Scientist: The target is a HEAT repeat domain-containing protein from Algoriphagus, possibly one domain of it, and the binder is a nanobody, numbered sequentially.

Target: MAKSNSNTAAQDFDAQELLAFLRQDELDYPAGAKKFGKTSLPFLAELVQGSNENLSIKAAYLVGYIDDEAGNDILQMAAEKGSAPVRIAAAFGAQKRSAKAAESILSKSLDDTDPSVIKFALRSASAMKLEKTFRTKIDKLSKTFHNDEIKADALNVIKKMK

Starting design: QVQLVESGGGLVQAGDSLRLSCAASGLTSSDYIMGWFRQAPGREREFVASIFWDDGSTYGTDSVKGRFAISRDNAKNTMYLQMNSLKPEDTAVYYCAAKEGDNPPFQFPYWGQGTQVTVSS

The predicted pose of the binder on its target:
Amino acid sequence: MAKSNSNTAAQDFDAQELLAFLRQDELDYPAGAKKFGKTSLPFLAELVQGSNENLSIKAAYLVGYIDDEAGNDILQMAAEKGSAPVRIAAAFGAQKRSAKAAESILSKSLDDTDPSVIKFALRSASAMKLEKTFRTKIDKLSKTFHNDEIKADALNVIKKMK
Amino acid sequence: QVQLVESGGGLVQAGDSLRLSCAASGLTSSDYIMGWFRQAPGREREFVASIFWDDGSTYGTDSVKGRFAISRDNAKNTMYLQMNSLKPEDTAVYYCAAKEGDNPPFQFPYWGQGTQVTVSS
Repeated sequence: MAKSNSNTAAQDFDAQELLAFLRQDELDYPAGAKKFGKTSLPFLAELVQGSNENLSIKAAYLVGYIDDEAGNDILQMAAEKGSAPVRIAAAFGAQKRSAKAAESILSKSLDDTDPSVIKFALRSASAMKLEKTFRTKIDKLSKTFHNDEIKADALNVIKKMK
Repeated sequence: QVQLVESGGGLVQAGDSLRLSCAASGLTSSDYIMGWFRQAPGREREFVASIFWDDGSTYGTDSVKGRFAISRDNAKNTMYLQMNSLKPEDTAVYYCAAKEGDNPPFQFPYWGQGTQVTVSS
């Protein structure tokens, strides 16, 4: 199978055009997801794991908007192995997925040590109405996490469950 | 007609402290995020720090970790950036930015005009 170098058919994505999109200061992620689609996911997965931090972060956000199950695996990997900003993108992107995929991704994000990752994981869990699903993890955060602001955030989520 | 107005910039010596302010108006939602960015001459604009307005939680870049602190005053709709142990490399125009809920954390549609910070050696 030939490597993509912008001579692909209309069903494939243009790698140079995708990189140009990702290098913009302001990205229209829904439009990018529609334009590049699921065929870009293998390339985006490589960027998420790559050495260019700016591209890794933006690629992880774009994966969140692409409606395909392969995107779920990429966000799972980002939540587990990414830098803190990439892990934040995975936690945020979870709210764009199915409830089942979001549950899997956020299970890892809620066990993170970085307060910002936890912050976005809690926000995504609330957006997806998964608070009760994560009751045990959120209760643990409210009592034992090292950051007082996160403990307060978690406690507020618990209070809203009633 | 969101408006963000920065102030507090100026010329200081290395090692000095400076506090920037950003007064916000026109934001009616309680779930917005505000942030600071900076841009040195000939360089790309760089994210510095952000704050969630609803609960005051913050996120900041590693490059200023331990030296800069972001905070807010809800009553005045004002965000602050406390900059300590300033270095010549902190010289830049500092921009206030704001965003609402669904945008990714580092993409802000509303911007101020900037305030110049110059740190001499």

How does the nanobody sit?

Colleague: Every structure and binding outcome here is a prediction, unsupported by experimental affinity data. The site is mostly helical. In CDR2, Phe52 lies against target Lys119, Phe120 and Arg123, Asp54 forms a salt bridge with Arg123, Ser57 hydrogen-bonds to Lys119, and Tyr59 meets Ser116. In CDR3, Pro104 and Pro105 cover target Tyr29, Tyr61 and Phe120, while Gln107 hydrogen-bonds to the backbone of target Leu27.

Scientist: What does K99L+F106D do in CDR3?

Colleague: It is predicted to improve binding and becomes the running best. Phe106 only grazed target Tyr61, whereas Asp106 rests against Tyr61 and Tyr29 and hydrogen-bonds to the latter. Position 99 makes no lasting contact either way. The pose shifts too: binder Asp31 replaces Asp54 as the partner of target Arg123, and binder Glu44 pairs with target Arg23. The hydrogen bond may help, but neither substitution is tested alone.

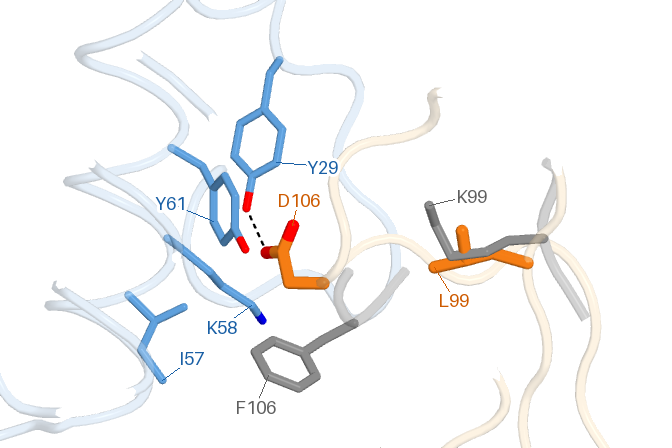
K99L+F106D near target Tyr29 and Tyr61, with old side chains gray, new ones orange and target residues blue. Throughout, dashed lines are the polar contacts of just the one model drawn; some don't hold up in repeat predictions, and the text doesn't count them.

Scientist: And F52Y, in CDR2?

Colleague: Predicted affinity is much lower, with no reliable pose. Phe52 lay against target Lys119 and Phe120. Tyrosine adds only a hydroxyl, so perhaps this spot cannot fit or satisfy a polar group.

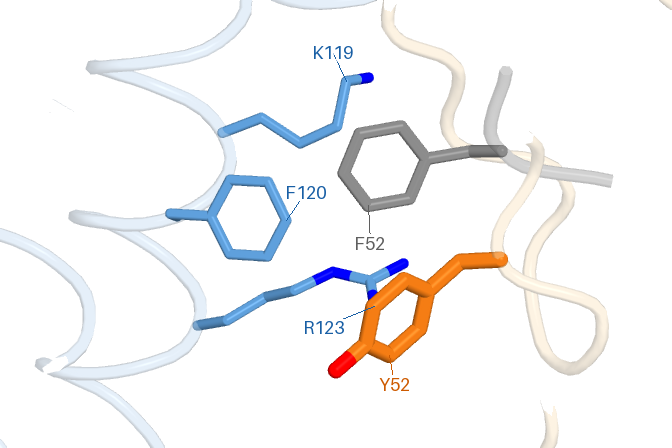
F52Y with target Lys119, Phe120 and Arg123.

Scientist: How about D102Y+P104F in CDR3?

Colleague: The pair is predicted to be very damaging, and the binder's placement becomes uncertain. Asp102 brushed target Phe92, and Pro104 nestled against Tyr29, Tyr61 and Phe92. Two new aromatic rings might crowd that surface or reshape the loop.

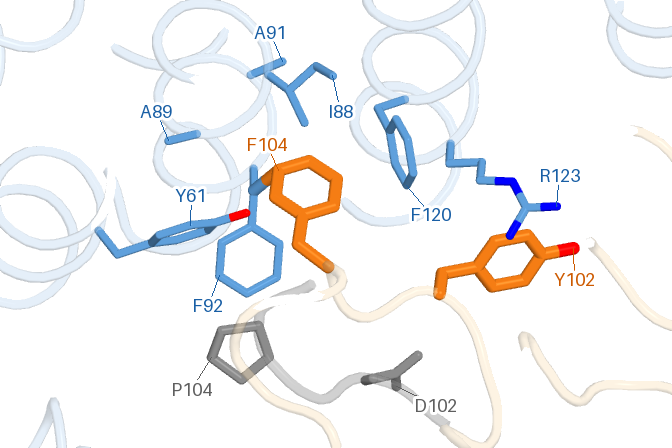
D102Y+P104F near target Tyr61, Phe92 and Phe120.

Scientist: Back in CDR2, what about S57I?

Colleague: It is predicted to improve binding greatly, and it joins the running best. Ser57 by now only skimmed target Lys119. Isoleucine reaches Pro115, Ser116, Lys119, Glu149 and Ile150, probably burying nonpolar surface that serine left open. Even lysine and glutamate offer hydrocarbon stems to lean on.

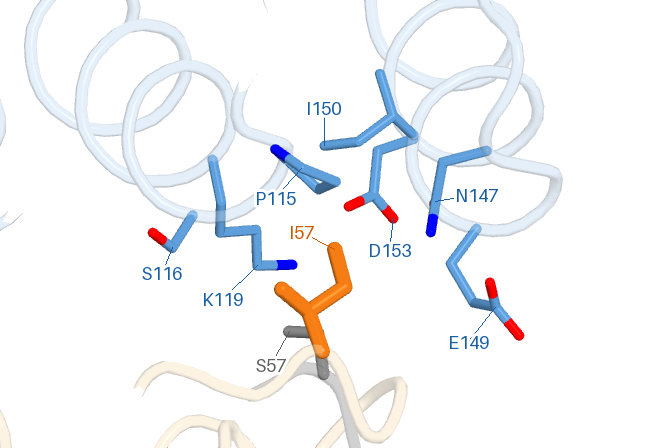
S57I among target Pro115, Ser116, Lys119, Glu149 and Ile150.

Scientist: What happens with F52L+F108Y, one in CDR2 and one in CDR3?

Colleague: Predicted affinity is much higher, so both are carried forward. Leu52 keeps target Lys119 and Phe120 but gives up Arg123. Tyr108 grazes target Glu26, where Phe108 had no stable contact. Binder framework residues Glu46 and Phe47 now meet target Asn54 and Pro85. Meanwhile, binder Asp54 loses a salt bridge to Lys119, and Asp55 approaches the like-charged target Glu149. The binder may be settling better overall, though neither substitution can take the credit.

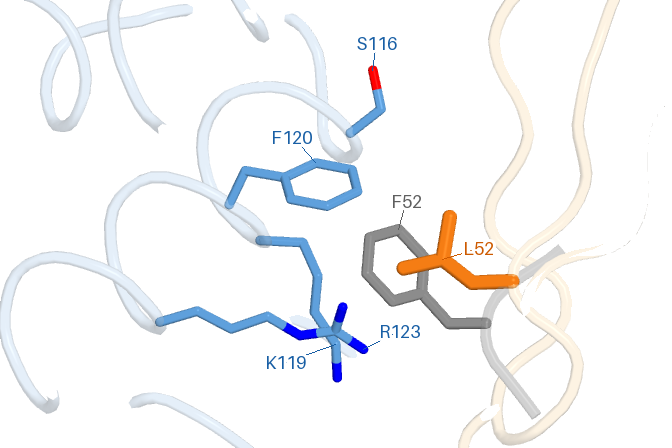
F52L beside target Lys119, Phe120 and Arg123.

Scientist: What does the trial of L52N+Y59R in CDR2 show?

Colleague: It is predicted to impair binding severely, and no convincing pose emerges. Leu52 and Tyr59 both covered target Phe120, with Tyr59 also against Ile88 and Ser116. An amide and a positive charge plausibly suit that largely nonpolar patch poorly.

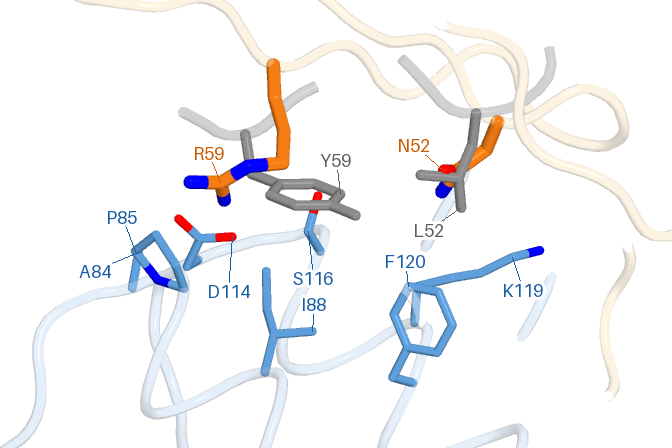
L52N+Y59R near target Ile88, Ser116, Lys119 and Phe120.

Scientist: And Y108L alone?

Colleague: Predicted affinity is far lower, without a trustworthy pose. Tyr108 hardly reached target Glu26, so the contacts do not explain this. An aromatic ring here might support the shape of CDR3.

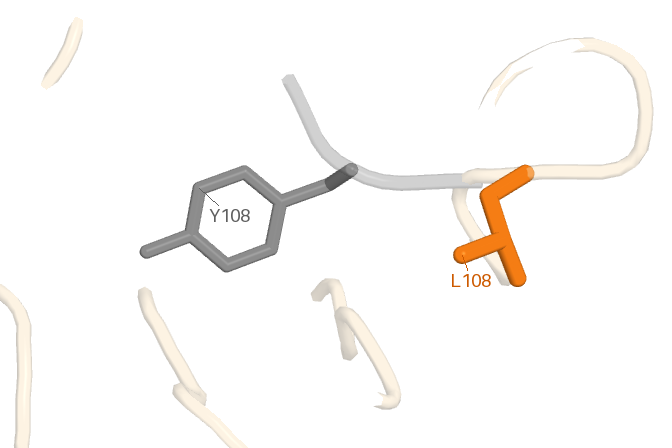
Y108L laid onto the earlier design's pose, with no target residue close enough to draw.

Scientist: How does L52F+D55I fare in CDR2?

Colleague: It is predicted to be strongly damaging. Phe52 touches more than leucine did, adding target Ser116 and Arg123. Ile55 escapes aspartate's proximity to the acidic target Glu149 and Asp153 but forfeits its salt bridge to Lys119. Binder Asp54 takes over that bridge, yet the Glu46 and Phe47 framework contacts disappear. Isoleucine may be a poor match for such charged surroundings.

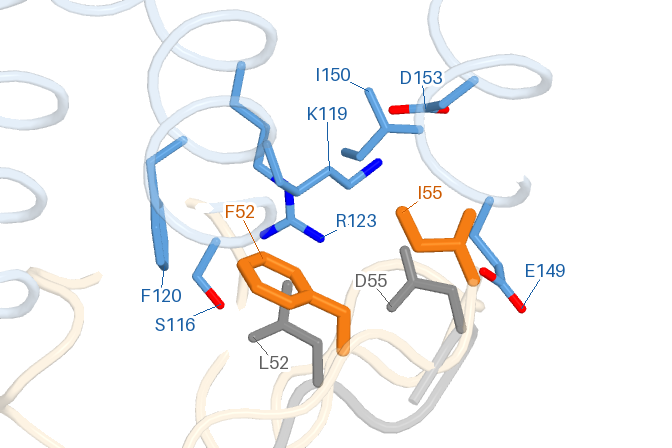
L52F+D55I near target Lys119, Arg123, Glu149 and Asp153.

Scientist: What about P104I in CDR3?

Colleague: It is predicted to be tolerated, with about the same affinity, so the running best stands. Isoleucine keeps proline's contacts with target Tyr29, Tyr61 and Phe92 and adds Tyr65. Binder Asp62 gains target Ser83, but Pro105 loses target Ile88, and Trp111 loses its hydrogen bond to target Glu26. These changes may cancel out.

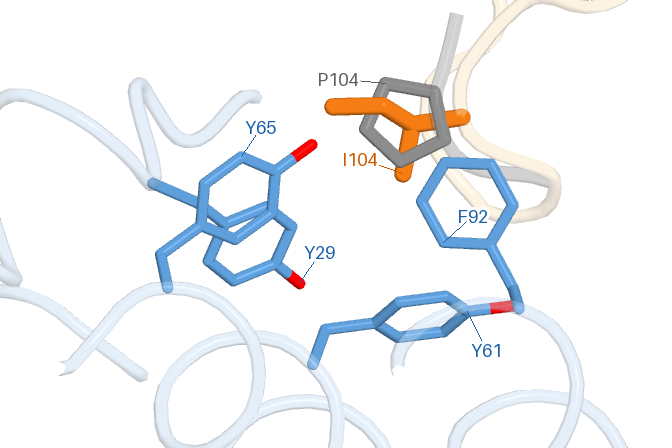
P104I among target Tyr29, Tyr61, Tyr65 and Phe92.

Scientist: And I57W+Q107M, spanning CDR2 and CDR3?

Colleague: Together they are predicted to impair binding sharply. Trp57 adds target Asn147 and Glu149 but leaves Ser116. Met107 stays against target Leu27 and Tyr29 but cannot make glutamine's hydrogen bond to the Leu27 backbone. Binder Leu52 comes off target Phe120, and Glu46 and Phe47 lose their contacts. Excess bulk, the missing bond or both could be responsible.

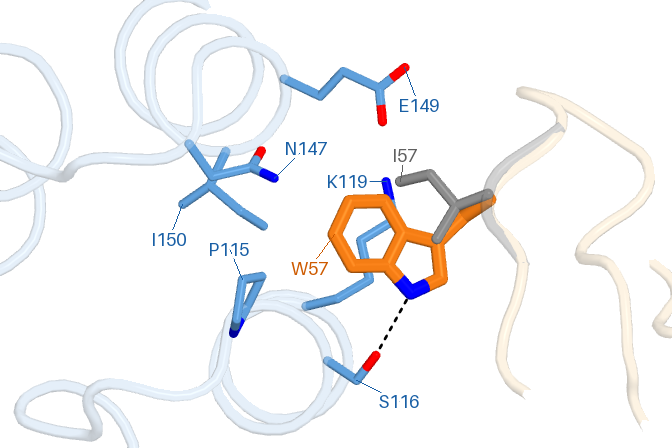
I57W near target Pro115, Lys119, Asn147 and Ile150, with the old binder laid onto the new pose.

Scientist: What comes of L52F+D54Y in CDR2?

Colleague: Predicted affinity is essentially unchanged, and the running best stays. Phe52 adds target Arg123 to Lys119 and Phe120. Asp54 only brushed Lys119, and Tyr54 has no persistent contact; binder Trp111 loses its bond to target Glu26. Since phenylalanine is accommodated here, D55I looks the likelier cause of the earlier loss with L52F+D55I.

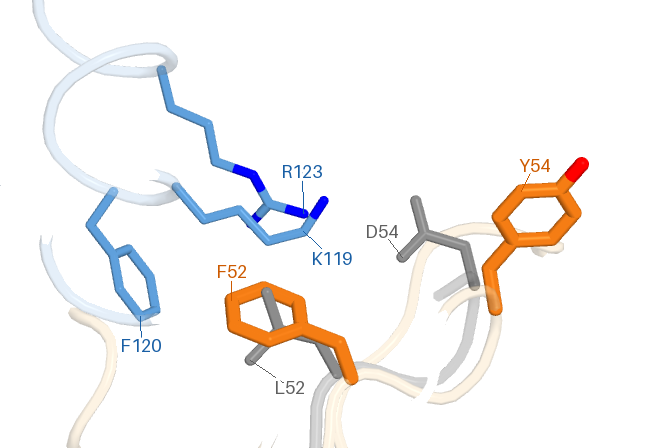
L52F+D54Y near target Lys119, Phe120 and Arg123.

Scientist: How about Y59F+Y108I, in CDR2 and CDR3?

Colleague: This pair is predicted to be highly damaging and leaves the pose unresolved. Tyr59 lay on target Ile88, Ser116 and Phe120, while Tyr108 skimmed Glu26. Replacing the ring at 108 was already costly with leucine, so this says little about the hydroxyl at 59.

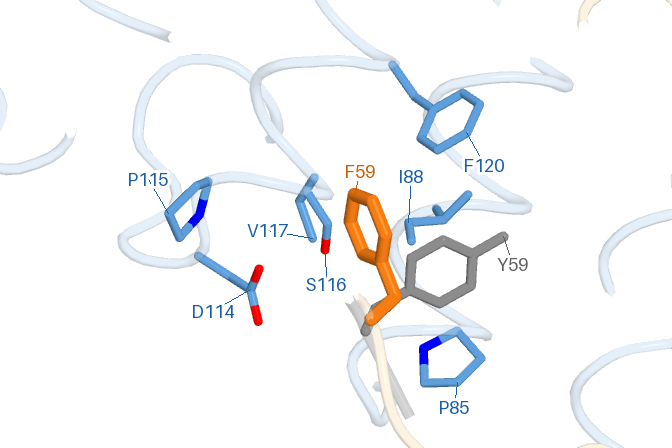
Y59F laid onto the earlier design's pose, near target Ile88, Ser116 and Phe120.

Scientist: And I57Y+Y59I in CDR2?

Colleague: Predicted affinity is much lower. Tyr57 hydrogen-bonds to target Ser116, including its backbone, but gives up Pro115 and Ile150. Ile59 retains only target Phe120, losing Ile88 and Ser116. Binder Leu52 slips off Phe120, and the Glu46 and Phe47 contacts go. New hydrogen bonds apparently cannot repay the lost nonpolar fit.

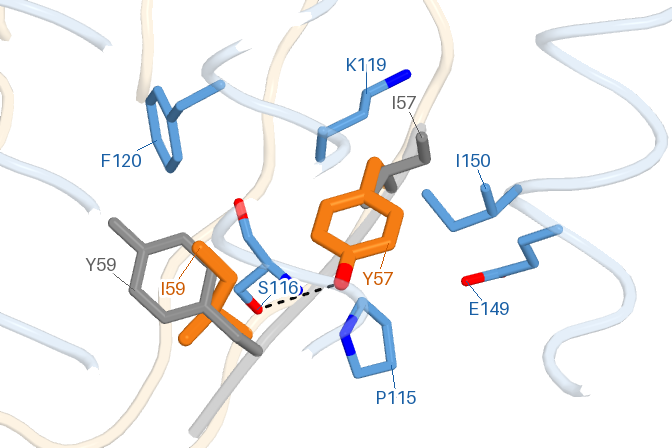
I57Y+Y59I near target Pro115, Ser116, Phe120 and Ile150, with the old binder laid onto the new pose.

Scientist: What does Y108K+P109L do in CDR3?

Colleague: It is predicted to impair binding heavily, with no dependable pose. Both original residues only grazed target Glu26, which explains little. Losing the ring, proline's backbone restraint or both might unsettle the loop.

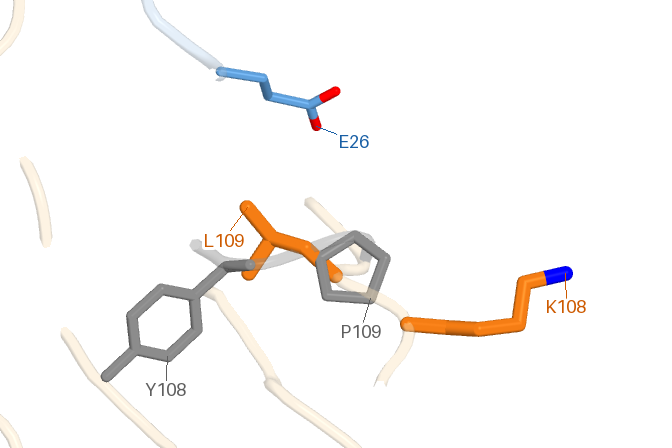
Y108K+P109L laid onto the earlier design's pose, near target Glu26.

Scientist: What about L52H in CDR2?

Colleague: Predicted affinity is far lower. Histidine touches target Lys119 and Phe120 just as leucine did. Binder Asp54 regains its bridge to Lys119 and Asp55 moves from target Glu149, but Glu46 and Phe47 lose their contacts. Alongside tyrosine and asparagine, this suggests that polar groups are unwelcome at 52.

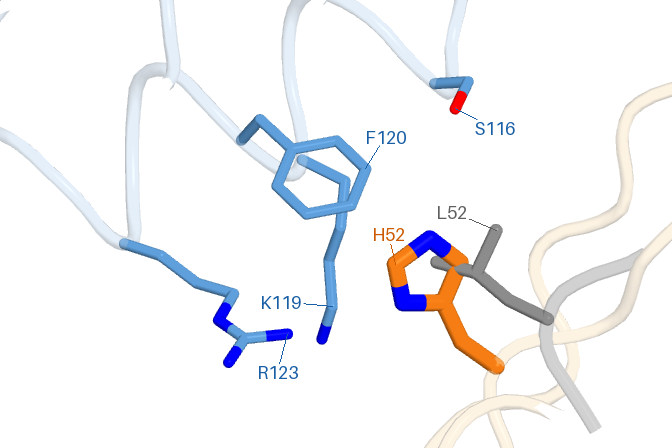
L52H beside target Lys119 and Phe120.

Scientist: And T58N+D106N, in CDR2 and CDR3?

Colleague: The combination is predicted to be very damaging, and the pose is in doubt. Thr58 lightly touched target Asp114 and Ser116, while Asp106 hydrogen-bonded to target Tyr29 and rested on Tyr61. Neutral asparagine may accept that bond less well, though T58N could also contribute.

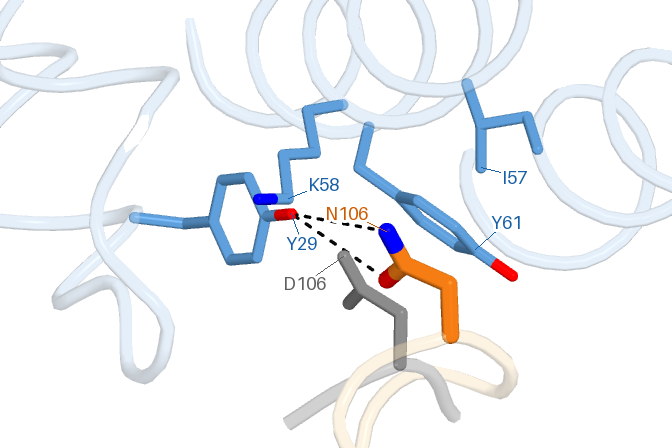
D106N near target Tyr29, Lys58 and Tyr61.

Scientist: Which design comes out best overall?

Colleague: The one carrying F52L+S57I+K99L+F106D+F108Y. Its predicted affinity is much higher than the starting design's, and its interface is confidently modelled.

Final design: QVQLVESGGGLVQAGDSLRLSCAASGLTSSDYIMGWFRQAPGREREFVASILWDDGITYGTDSVKGRFAISRDNAKNTMYLQMNSLKPEDTAVYYCAALEGDNPPDQYPYWGQGTQVTVSS

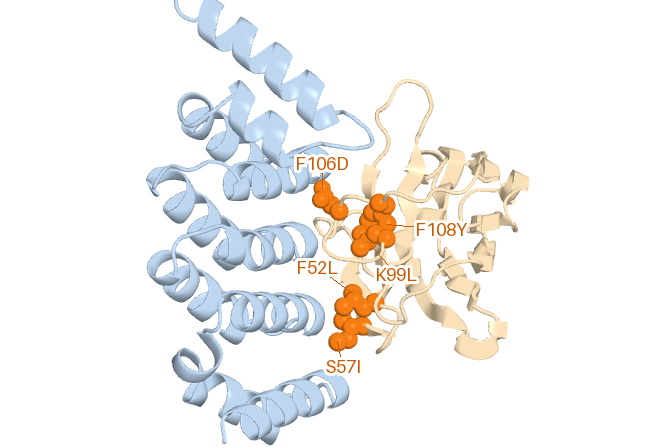
The final complex, with the target pale blue, the binder pale orange and side chains that differ from the start as orange spheres.

Scientist: So what does this target want from a binder?

Colleague: The predictions favor nonpolar cover from CDR2: leucine or phenylalanine at 52 against target Lys119 and Phe120, isoleucine at 57 between target Pro115 and Ile150, and probably tyrosine at 59 over target Ile88. In CDR3, they favor proline or isoleucine at 104 and the existing Pro105 against the target's aromatic patch, with an aromatic ring at 108 despite its scant contact.

Binder Asp106 and Gln107 supply hydrogen bonds to target Tyr29 and Leu27, and binder Asp31, Arg45 and Asp55 form salt bridges with target Arg123, Asp25 and Lys119. These look worth keeping, although none is tested alone. The predictions argue against polar groups at 52, losing the ring at 108 and, less certainly, large aromatics at 57 or 104. They also disfavor changes that pull framework Glu46 and Phe47 off target Asn54 and Pro85.